# Designing an antibody against a Rib/alpha-like domain

A glutamine on a surface loop stands out at this site, surrounded by side chains from both antibody chains. It belongs to the target, a Rib/alpha-like domain-containing protein from Lactobacillus jensenii. Every structure and binding outcome here comes from prediction, with nothing measured in the laboratory.

Target sequence: MTQRVETDSHGQLPENADSGIKNLGDLPEGTHAVWGQGAQTIVDGMKPGETKDVPATIEFPDGSTKDVTIPVYKTSTRDQGTLNLPTDKVPVDDTKHITDEDKGKVIDNVKKSNPDKDITDAHVDDDGTFHGKVDGQDVVVPGTETVVEKQKESLNPPTDKVPVDDTKHITDEDK

Starting antibody Fv: VH: QVQLQQSGAELVKPGASVKLSCKASGYDFTDYIMNWVRQRPEQGLEWIGWIYLKYDLTQYNEKFKGKATLTTDTSSSTAYMQLSRLTSEDSAVYFCARVQNDNTFGYWGQGTLVTVSA VL: DIVMTQSPATLSVTPGDRVSLSCRASQSIRHLLHWYQQKSHESPRLLIKYASKLASGIPSRFSGSGSGSDFTLSINSVEPEDVGVYYCQNMKTDPTTFGAGTKLELK

Predicted starting complex, target first:
């Protein structure tokens, strides 16, 4: 009997197939499993969120084997490559020439809205566009979503939220 | 029982293409990876690539990309390898081999001799 | 690519001899190594899987040992029908790679 194996966040299989064997501890001591030819290549061709049967073999300590297939789940896009838009925009004097202090606030706001993401190489352009990497993939948040020009005639600007039609994702360029 | 029957010997001119076949029987053709291996005269074995119909996947040894193209015909349980732009360096015996789930090449075809001669 | 080095290139034997054939990988492949026998004018035949497990139908005079990067195929009493070329295969990595072979011949 087999059970589902999940790839790591980079789409890599575990070194061996032991975690795909249900009740491995009930089998003879020294039983283990190995992945079949092309196992990682099959996974590399999967889209995130897919599950496919991947060839493997159980090796018993007496030298006998049993061919199996193990369902492998490739980590979904909810687990990588997509940033939530910041809930707060940084008020600035000029949306085309933001200060280094305001760039830092943009970075903080993006991280605040993505607390479960490990964002590396974070930096911000002069127009407020955020750049970074999640799991080695480039991610971008446009300056229109990170900064807003200060209102000169109002003490209480209308800043409650971004437009609700956010079906675009910043990181879809990795296809 | 598993059997792999390969097509007959080929004599071709440089620059031509040839399409070799490997007809499988005794198992569900879509469930197993089919490998291709080259053996040049007085030389060892070289892996060319594999095809896995279940997921419509191929993988090639980098050395053979652009040289070899692997396809299948499910209705006849036949794997094909097309070799293009042949030179004398392509003269060899070509084998198909089915991998078992445990990474072994347990079943081999009888081999197809390809001779490239002007 | 992992380079598989087999030695000797040729081994001349007398029936009844005990022989050992060496295969070394350029880096560790754990136990993911297979041995094949190829007789003249035939396809390769699987002998040993995972370094040490005898394949179905293979006589018990054949055995394999080793792990990591150093592997040995042994024949404890060579028979005339054992003449042929023996190949080791790395199956840990893509591409899978074969050694250049050891030719076993009778004196």
């Amino acid at each position: 009997m087999t059970q589902r194996v999940e790839t790591d966040s980079h789409g890599q299989l575990p070194e061996n197939a032991d975690s795909g064997i249900k009740n491995l501890g009930d089998l003879p001591e020294g039983t283990h499993a190995v992945w079949g030819q092309g196992a990682q290549t099959i996974v590399d061709g999967m889209k995130p969120g897919e599950t496919k049967d991947v060839p493997a073999t159980i090796e018993f300590p007496d030298g006998s084997t049993k061919d199996v297939t193990i369902p492998v789940y490739k980590t979904s896009t909810r687990d990588q490559g997509t940033l939530n838009l910041p809930t707060d925009k940084v008020p600035v004097d000029d949306t085309k020439h933001i200060t280094d202090e305001d760039k830092g606030k943009v970075i903080d706001n993006v991280k605040k809205s993505n607390p479960d993401k490990d964002i590396t190489d974070a930096h911000v352009d002069d127009d407020g566009t955020f750049h970074g990497k999640v799991d080695g993939q480039d991610v971008v948040v446009p300056g229109t979503e990170t900064v807003v020009e200060k209102q000169k005639e109002s003490l209480n600007p209308p800043t409650d939220k971004v437009p609700v039609d956010d079906t675009k994702h910043i990181t879809d360029e990795d296809k | 029982q598993v059997q792999l029957q390969q097509s007959g010997a080929e004599l071709v001119k440089p620059g031509a293409s040839v399409k070799l076949s490997c007809k499988a029987s005794g198992y569900d053709f879509t469930d197993y990876i089919m490998n291709w291996v080259r053996q040049r005269p007085e030389q060892g074995l070289e892996w060319i690539g594999w095809i896995y119909l279940k997921y419509d996947l191929t993988q090639y040894n980098e050395k053979f990309k652009g040289k070899a193209t692997l396809t299948t015909d499910t209705s006849s349980s036949t794997a094909y390898m097309q070799l293009s732009r042949l030179t004398s360096e392509d003269s060899a015996v070509y084998f198909c081999a089915r991998v078992q789930n445990d990474n072994t090449f347990g079943y081999w075809g009888q081999g197809t001799l390809v001779t490239v001669s002007a | 690519d992992i380079v598989m080095t087999q030695s000797p290139a040729t081994l001349s034997v007398t029936p009844g001899d005990r022989v050992s054939l060496s295969c070394r990988a350029s880096q560790s492949i754990r136990h993911l190594l297979h041995w094949y026998q190829q007789k003249s004018h035939e396809s390769p035949r699987l002998l040993i899987k995972y370094a040490s497990k005898l394949a179905s139908g293979i006589p018990s005079r054949f055995s394999g040992s080793g792990s990591g990067s150093d592997f040995t195929l042994s024949i404890n009493s060579v028979e005339p029908e054992d003449v042929g070329v023996y190949y080791c295969q790395n199956m840990k990595t893509d591409p899978t790679t074969f050694g250049a072979g050891t030719k076993l011949e009778l004196k």

The prefixes H: and L: mark the antibody's heavy and light chains, each numbered sequentially, and residues without a prefix are the target's. The loop glutamine is Gln37. Beside it lie a helix carrying Thr41 and Ile42 and strands carrying Val34, Thr57, Glu59 and Asp67. Each mutant is built on and compared with the current lead, initially the starting design.

## Arginine in place of H:Asn101

Problem: What does arginine in place of H:Asn101, in CDR-H3, do?

Solution: The mutant ranks lower. Both residues lie against Asp67 and hydrogen-bond to Thr57 through their own backbone, so the positive charge brings no salt bridge. A few contacts appear elsewhere, which leaves the decline unexplained.

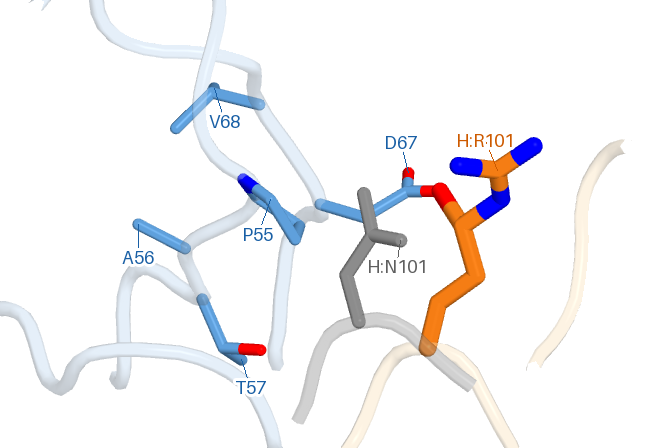
Arginine in place of H:Asn101 near Thr57 and Asp67, with the old side chain gray, the new one orange and target residues blue. Here and below, any dashes link polar atoms that lie close in one sampled model; the description keeps to bonds found in a majority of the models.

## Glutamine in place of L:Arg30

Problem: How does glutamine in place of L:Arg30, in CDR-L1, fare?

Solution: It is predicted to be harmless, but no improvement, so the arginine stays. A salt bridge with Glu15 becomes a hydrogen bond, suggesting that a neutral polar partner is enough for this loop residue.

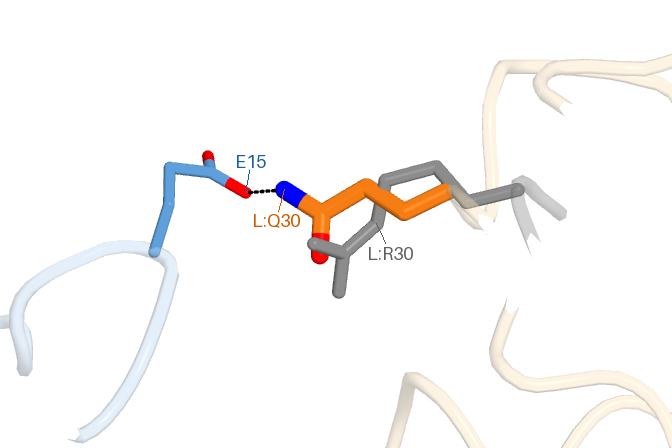
Glutamine in place of L:Arg30, shown with Glu15.

## Asparagine in place of H:Val99

Problem: Does asparagine in place of H:Val99, in CDR-H3, matter?

Solution: The ranking hardly moves, and valine is retained. Valine rests against Gln37, whereas asparagine only grazes it. That particular contact seems to contribute little.

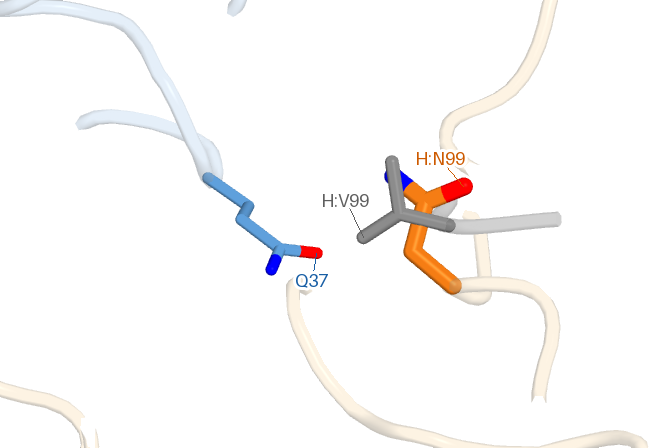
Asparagine in place of H:Val99, shown with Gln37.

## Tryptophan in place of H:Phe105, threonine in place of L:Lys53

Problem: What follows from tryptophan in place of H:Phe105 (CDR-H3) with threonine in place of L:Lys53 (CDR-L2)?

Solution: Predicted binding is about the same, and neither mutation is kept. Tryptophan hydrogen-bonds to Gln37, which phenylalanine scarcely reached, while threonine meets Gly63 as lysine did. L:Lys92 also gains a salt bridge with Glu15. Extra polar contacts need not improve a design, perhaps because these groups must first give up bonds to water.

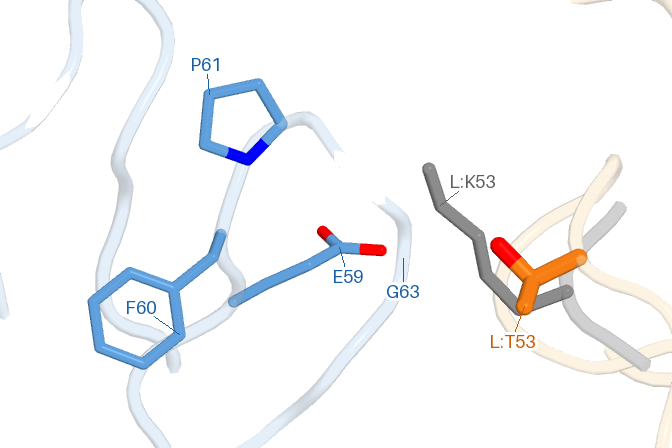
Threonine in place of L:Lys53, shown with Glu59, Pro61 and Gly63.

## Phenylalanine in place of H:Val99, serine in place of H:Asn101

Problem: How does CDR-H3 respond to phenylalanine in place of H:Val99 and serine in place of H:Asn101?

Solution: The mutant ranks far lower. The old residues touched Gln37, Thr57 and Asp67, but the mutant cannot be placed reliably on the target. A ring may crowd Gln37 where the smaller valine and asparagine fit, though serine could equally be responsible.

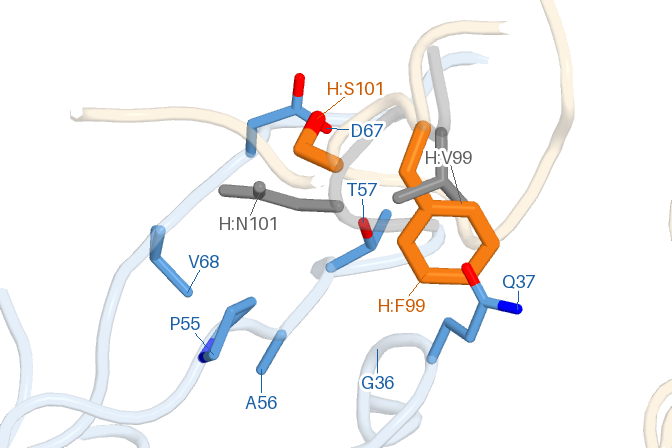
Phenylalanine in place of H:Val99 and serine in place of H:Asn101, overlaid on the earlier pose near Gln37, Thr57 and Asp67.

## Asparagine in place of H:Ile33

Problem: What is the effect of asparagine in place of H:Ile33, in CDR-H1?

Solution: The mutation is predicted to be neutral and is left behind. Isoleucine's nonpolar contact with Gln37 gives way to a hydrogen bond. Glutamine offers both a carbon stem and an amide, which may explain why either partner serves.

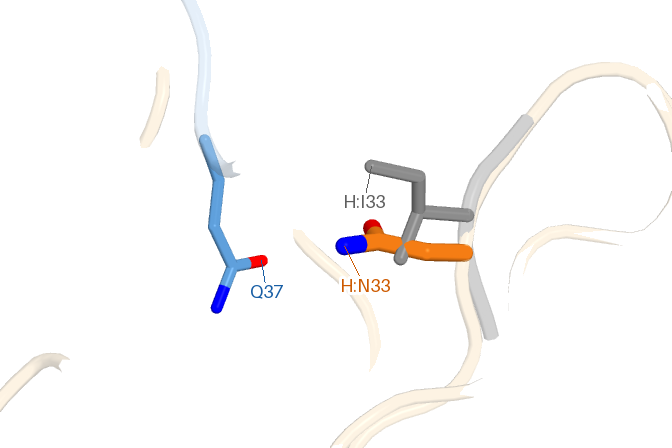
Asparagine in place of H:Ile33, shown with Gln37.

## Arginine in place of H:Asn35, lysine in place of H:Tyr52

Problem: What happens with arginine in place of H:Asn35 (CDR-H1) and lysine in place of H:Tyr52 (CDR-H2)?

Solution: The pair is predicted to weaken binding greatly. Asparagine hydrogen-bonded to Gln37 and tyrosine covered Ile42, while the mutant has no dependable binding position. Long, charged side chains plausibly suit neither the enclosed glutamine nor the hydrophobic isoleucine, but their effects cannot be separated.

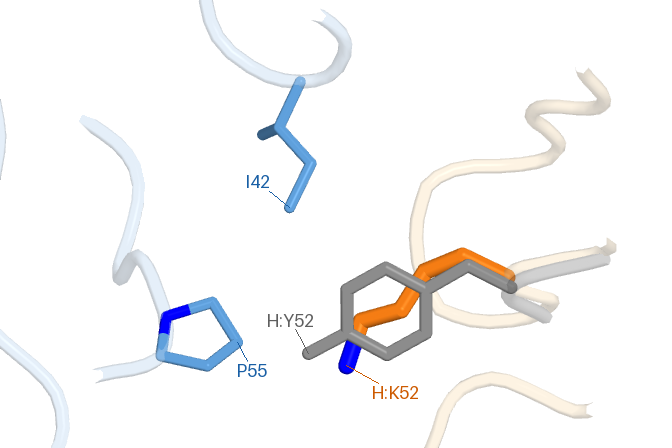
Lysine in place of H:Tyr52, overlaid on the earlier pose with Ile42 and Pro55.

## Glycine in place of H:Asn103

Problem: Where does glycine in place of H:Asn103, in CDR-H3, leave the design?

Solution: It ranks higher and becomes the current lead. Asparagine touched Gly36 and hydrogen-bonded to the backbone of Trp35 and Gln37, whereas glycine makes no lasting contact. Those losses do not explain a gain, but glycine's small size and flexibility may let the loop settle better. In the new lead, H:Asn101 reaches Pro55 and bonds to the backbone of Ala56 and Val68.

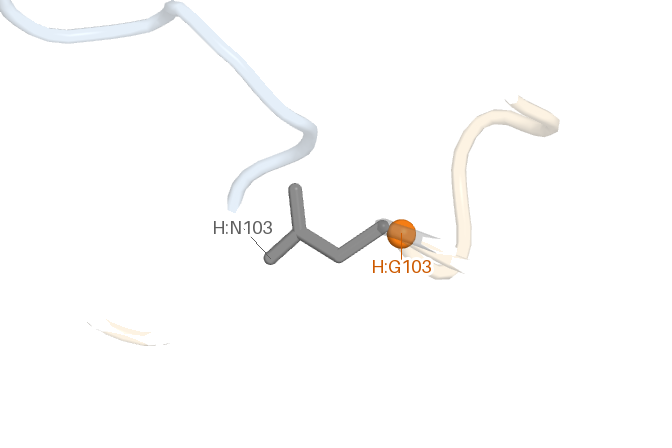
Glycine in place of H:Asn103, with the old binder overlaid on the new pose and no target residue near enough to draw.

## Glutamate in place of H:Tyr32, tyrosine in place of H:Asn101

Problem: What comes of glutamate in place of H:Tyr32 (CDR-H1) with tyrosine in place of H:Asn101?

Solution: Together they are predicted to be very harmful. H:Tyr32 only brushed Asp67, and glutamate has no stable contact. The new tyrosine spreads over Pro55, Asp67, Val68 and Thr69 and bonds to Thr57 through its backbone, but loses asparagine's bonds to the backbone of Ala56 and Val68. That loss, or an added negative charge near Asp67, could be the cause.

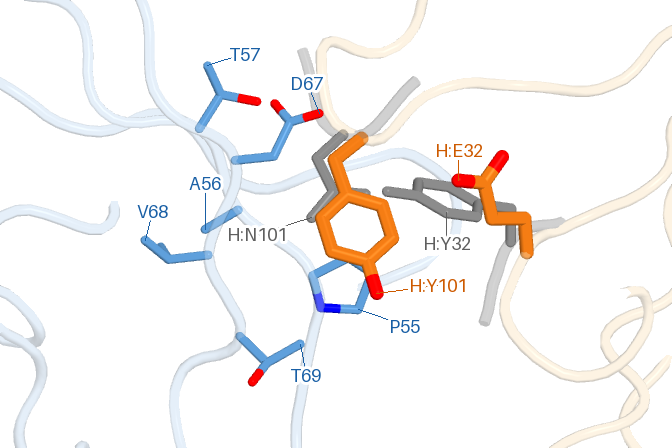
Glutamate in place of H:Tyr32 and tyrosine in place of H:Asn101, shown with Pro55, Thr57, Asp67 and Val68.

## Tryptophan in place of H:Tyr32, serine in place of L:Asp94

Problem: How does tryptophan in place of H:Tyr32 fare alongside serine in place of L:Asp94 (CDR-L3)?

Solution: The ranking falls sharply. In the current lead, the tyrosine skims Asp67 and the aspartate hydrogen-bonds to Thr41. The mutant's placement is too uncertain to show what replaces these contacts, and either mutation could be at fault.

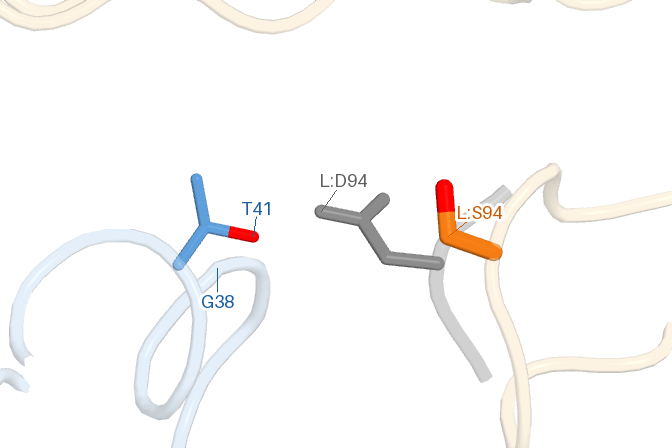
Serine in place of L:Asp94, overlaid on the earlier pose with Gly38 and Thr41.

## Threonine in place of L:Lys49

Problem: Does threonine in place of L:Lys49, a framework residue, make a difference?

Solution: It is predicted to weaken binding, so lysine stays. Lysine just reaches Thr65, while the shorter threonine has no consistent contact. Length or positive charge may help beside these acidic strands, although so faint a contact is thin evidence.

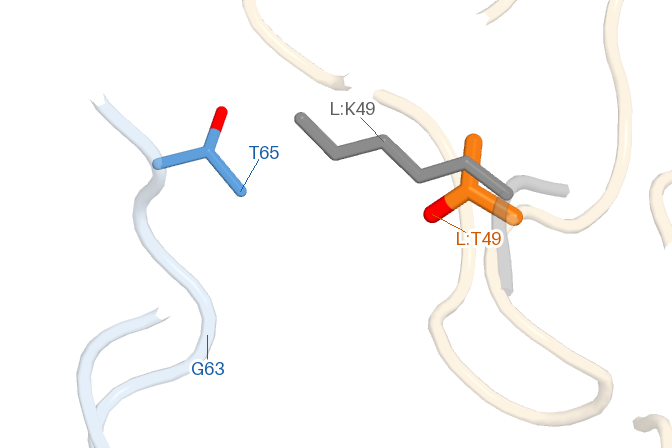
Threonine in place of L:Lys49, shown with Gly63 and Thr65.

## Phenylalanine in place of L:Tyr50

Problem: What does phenylalanine in place of L:Tyr50, in CDR-L2, do?

Solution: The mutation is predicted to be helpful, and this mutant is now the current lead. The ring still lies against Val34 and Glu59 and also meets Thr57. Shedding a hydroxyl that made no hydrogen bond to the target probably lets it sit more snugly. The gain comes even though H:Asp102 now approaches the like-charged Asp67.

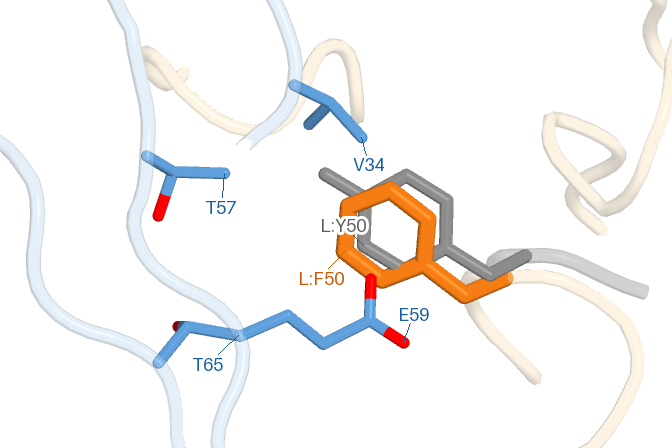
Phenylalanine in place of L:Tyr50, shown with Val34, Thr57, Glu59 and Thr65.

## Phenylalanine in place of H:Tyr52, leucine in place of L:Lys53

Problem: What results from phenylalanine in place of H:Tyr52 with leucine in place of L:Lys53?

Solution: The pair is predicted to strengthen binding, and both enter the current lead. Phenylalanine keeps the contact with Ile42, leucine keeps the one with Gly63, and H:Asp102 gains a hydrogen bond from its backbone to Asp67. Less polar side chains may be easier to bury against these surfaces, but neither mutation can be credited alone.

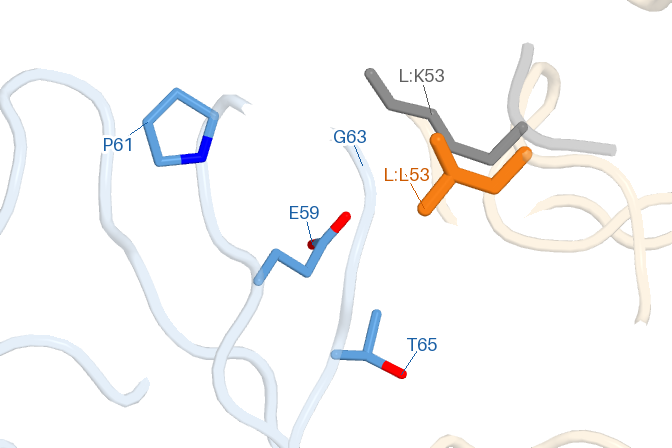
Leucine in place of L:Lys53, shown with Glu59, Pro61, Gly63 and Thr65.

## Threonine in place of H:Asn35, tyrosine in place of L:His31

Problem: How does the design take threonine in place of H:Asn35 and tyrosine in place of L:His31 (CDR-L1)?

Solution: It ranks much lower. The old residues hydrogen-bonded to Gln37 and Glu59, respectively, and no trustworthy complex emerges for the mutant. Both mutants that replace H:Asn35 fare badly, hinting that its amide matters, but each carries a second mutation.

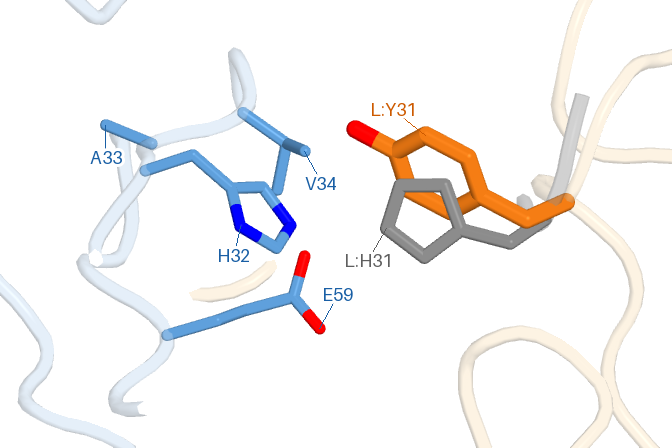
Tyrosine in place of L:His31, overlaid on the earlier pose with His32, Val34 and Glu59.

## Methionine in place of L:Asp94

Problem: What does methionine in place of L:Asp94 do?

Solution: Predicted binding is far weaker. The aspartate now only skims Thr41, yet the mutant's position on the target becomes uncertain. So light a contact does not explain the drop. Aspartate may help shape CDR-L3, which would also fit the earlier serine mutant.

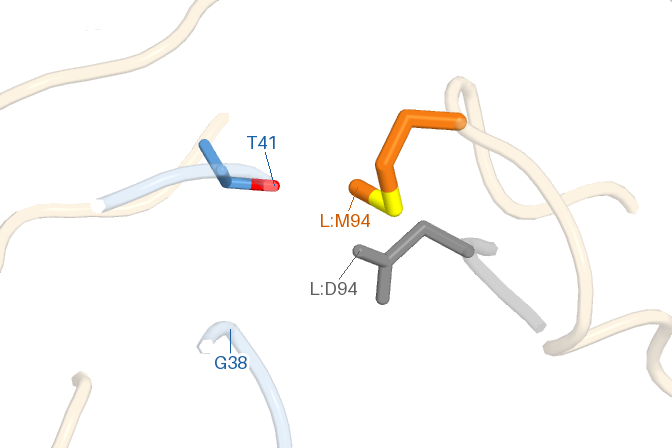
Methionine in place of L:Asp94, shown with Gly38 and Thr41.

## Arginine in place of H:Asn101, histidine in place of L:Lys49

Problem: What is the outcome of arginine in place of H:Asn101 with histidine in place of L:Lys49?

Solution: The mutant ranks lower and is set aside. Arginine keeps Pro55 and Asp67 and adds Thr69, but loses the bond to the backbone of Val68. Histidine hardly reaches Thr65, to which lysine now hydrogen-bonds, and H:Asp102 loses its bond to Asp67. Both positions fared worse when mutated alone, so both may contribute.

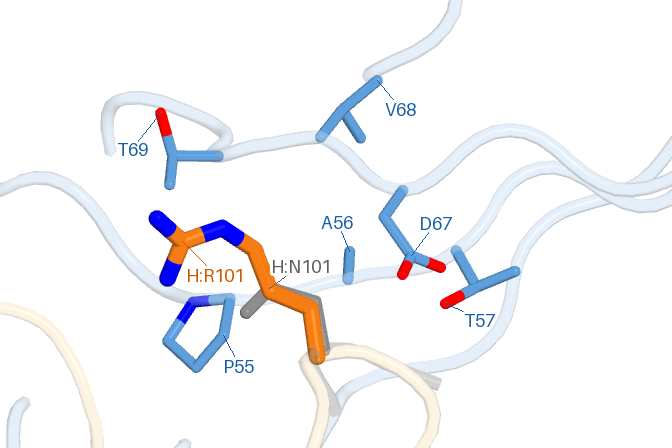
Arginine in place of H:Asn101, shown with Pro55, Asp67, Val68 and Thr69.

## The final design

The best design has glycine in place of H:Asn103, phenylalanine in place of both L:Tyr50 and H:Tyr52, and leucine in place of L:Lys53. It ranks far higher than the start, and its interface is predicted with confidence.

Final sequence: VH: QVQLQQSGAELVKPGASVKLSCKASGYDFTDYIMNWVRQRPEQGLEWIGWIFLKYDLTQYNEKFKGKATLTTDTSSSTAYMQLSRLTSEDSAVYFCARVQNDGTFGYWGQGTLVTVSA VL: DIVMTQSPATLSVTPGDRVSLSCRASQSIRHLLHWYQQKSHESPRLLIKFASLLASGIPSRFSGSGSGSDFTLSINSVEPEDVGVYYCQNMKTDPTTFGAGTKLELK

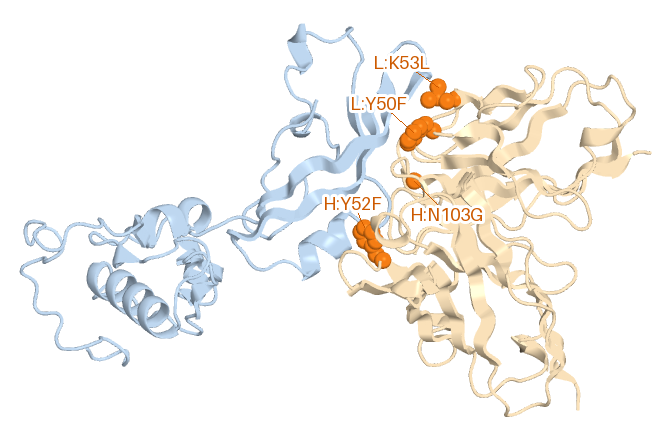
The final complex, with the target pale blue, the antibody pale orange and side chains that differ from the start as orange spheres.

## What this target wants from a binder

The predictions favor enclosing Gln37 with a hydrogen-bonding amide at H:Asn35 and the mostly nonpolar H:Ile33, H:Trp50, H:Val99 and L:Met91. Asparagine is tolerated in place of H:Ile33 or H:Val99. They also favor hydrophobic cover: H:Phe52, H:Tyr55 and H:Leu57 over Ile42, L:Phe50 over Val34 and Thr57, and L:Leu53 at Gly63.

Along the strands, the preferred models use the compact amide of H:Asn101 at the backbone of Val68, the long L:Lys49 at Thr65 and L:His31 at Glu59. Glu15 accepts arginine or glutamine as its partner. CDR-H3 does better with H:Gly103, although that residue makes no lasting contact.

The predictions argue against arginine in place of H:Asn101, shortening L:Lys49 and replacing L:Asp94. On the weaker evidence of paired mutations, they also discourage altering H:Asn35, H:Tyr32 or L:His31, putting a ring in place of H:Val99 and setting a charge against Ile42.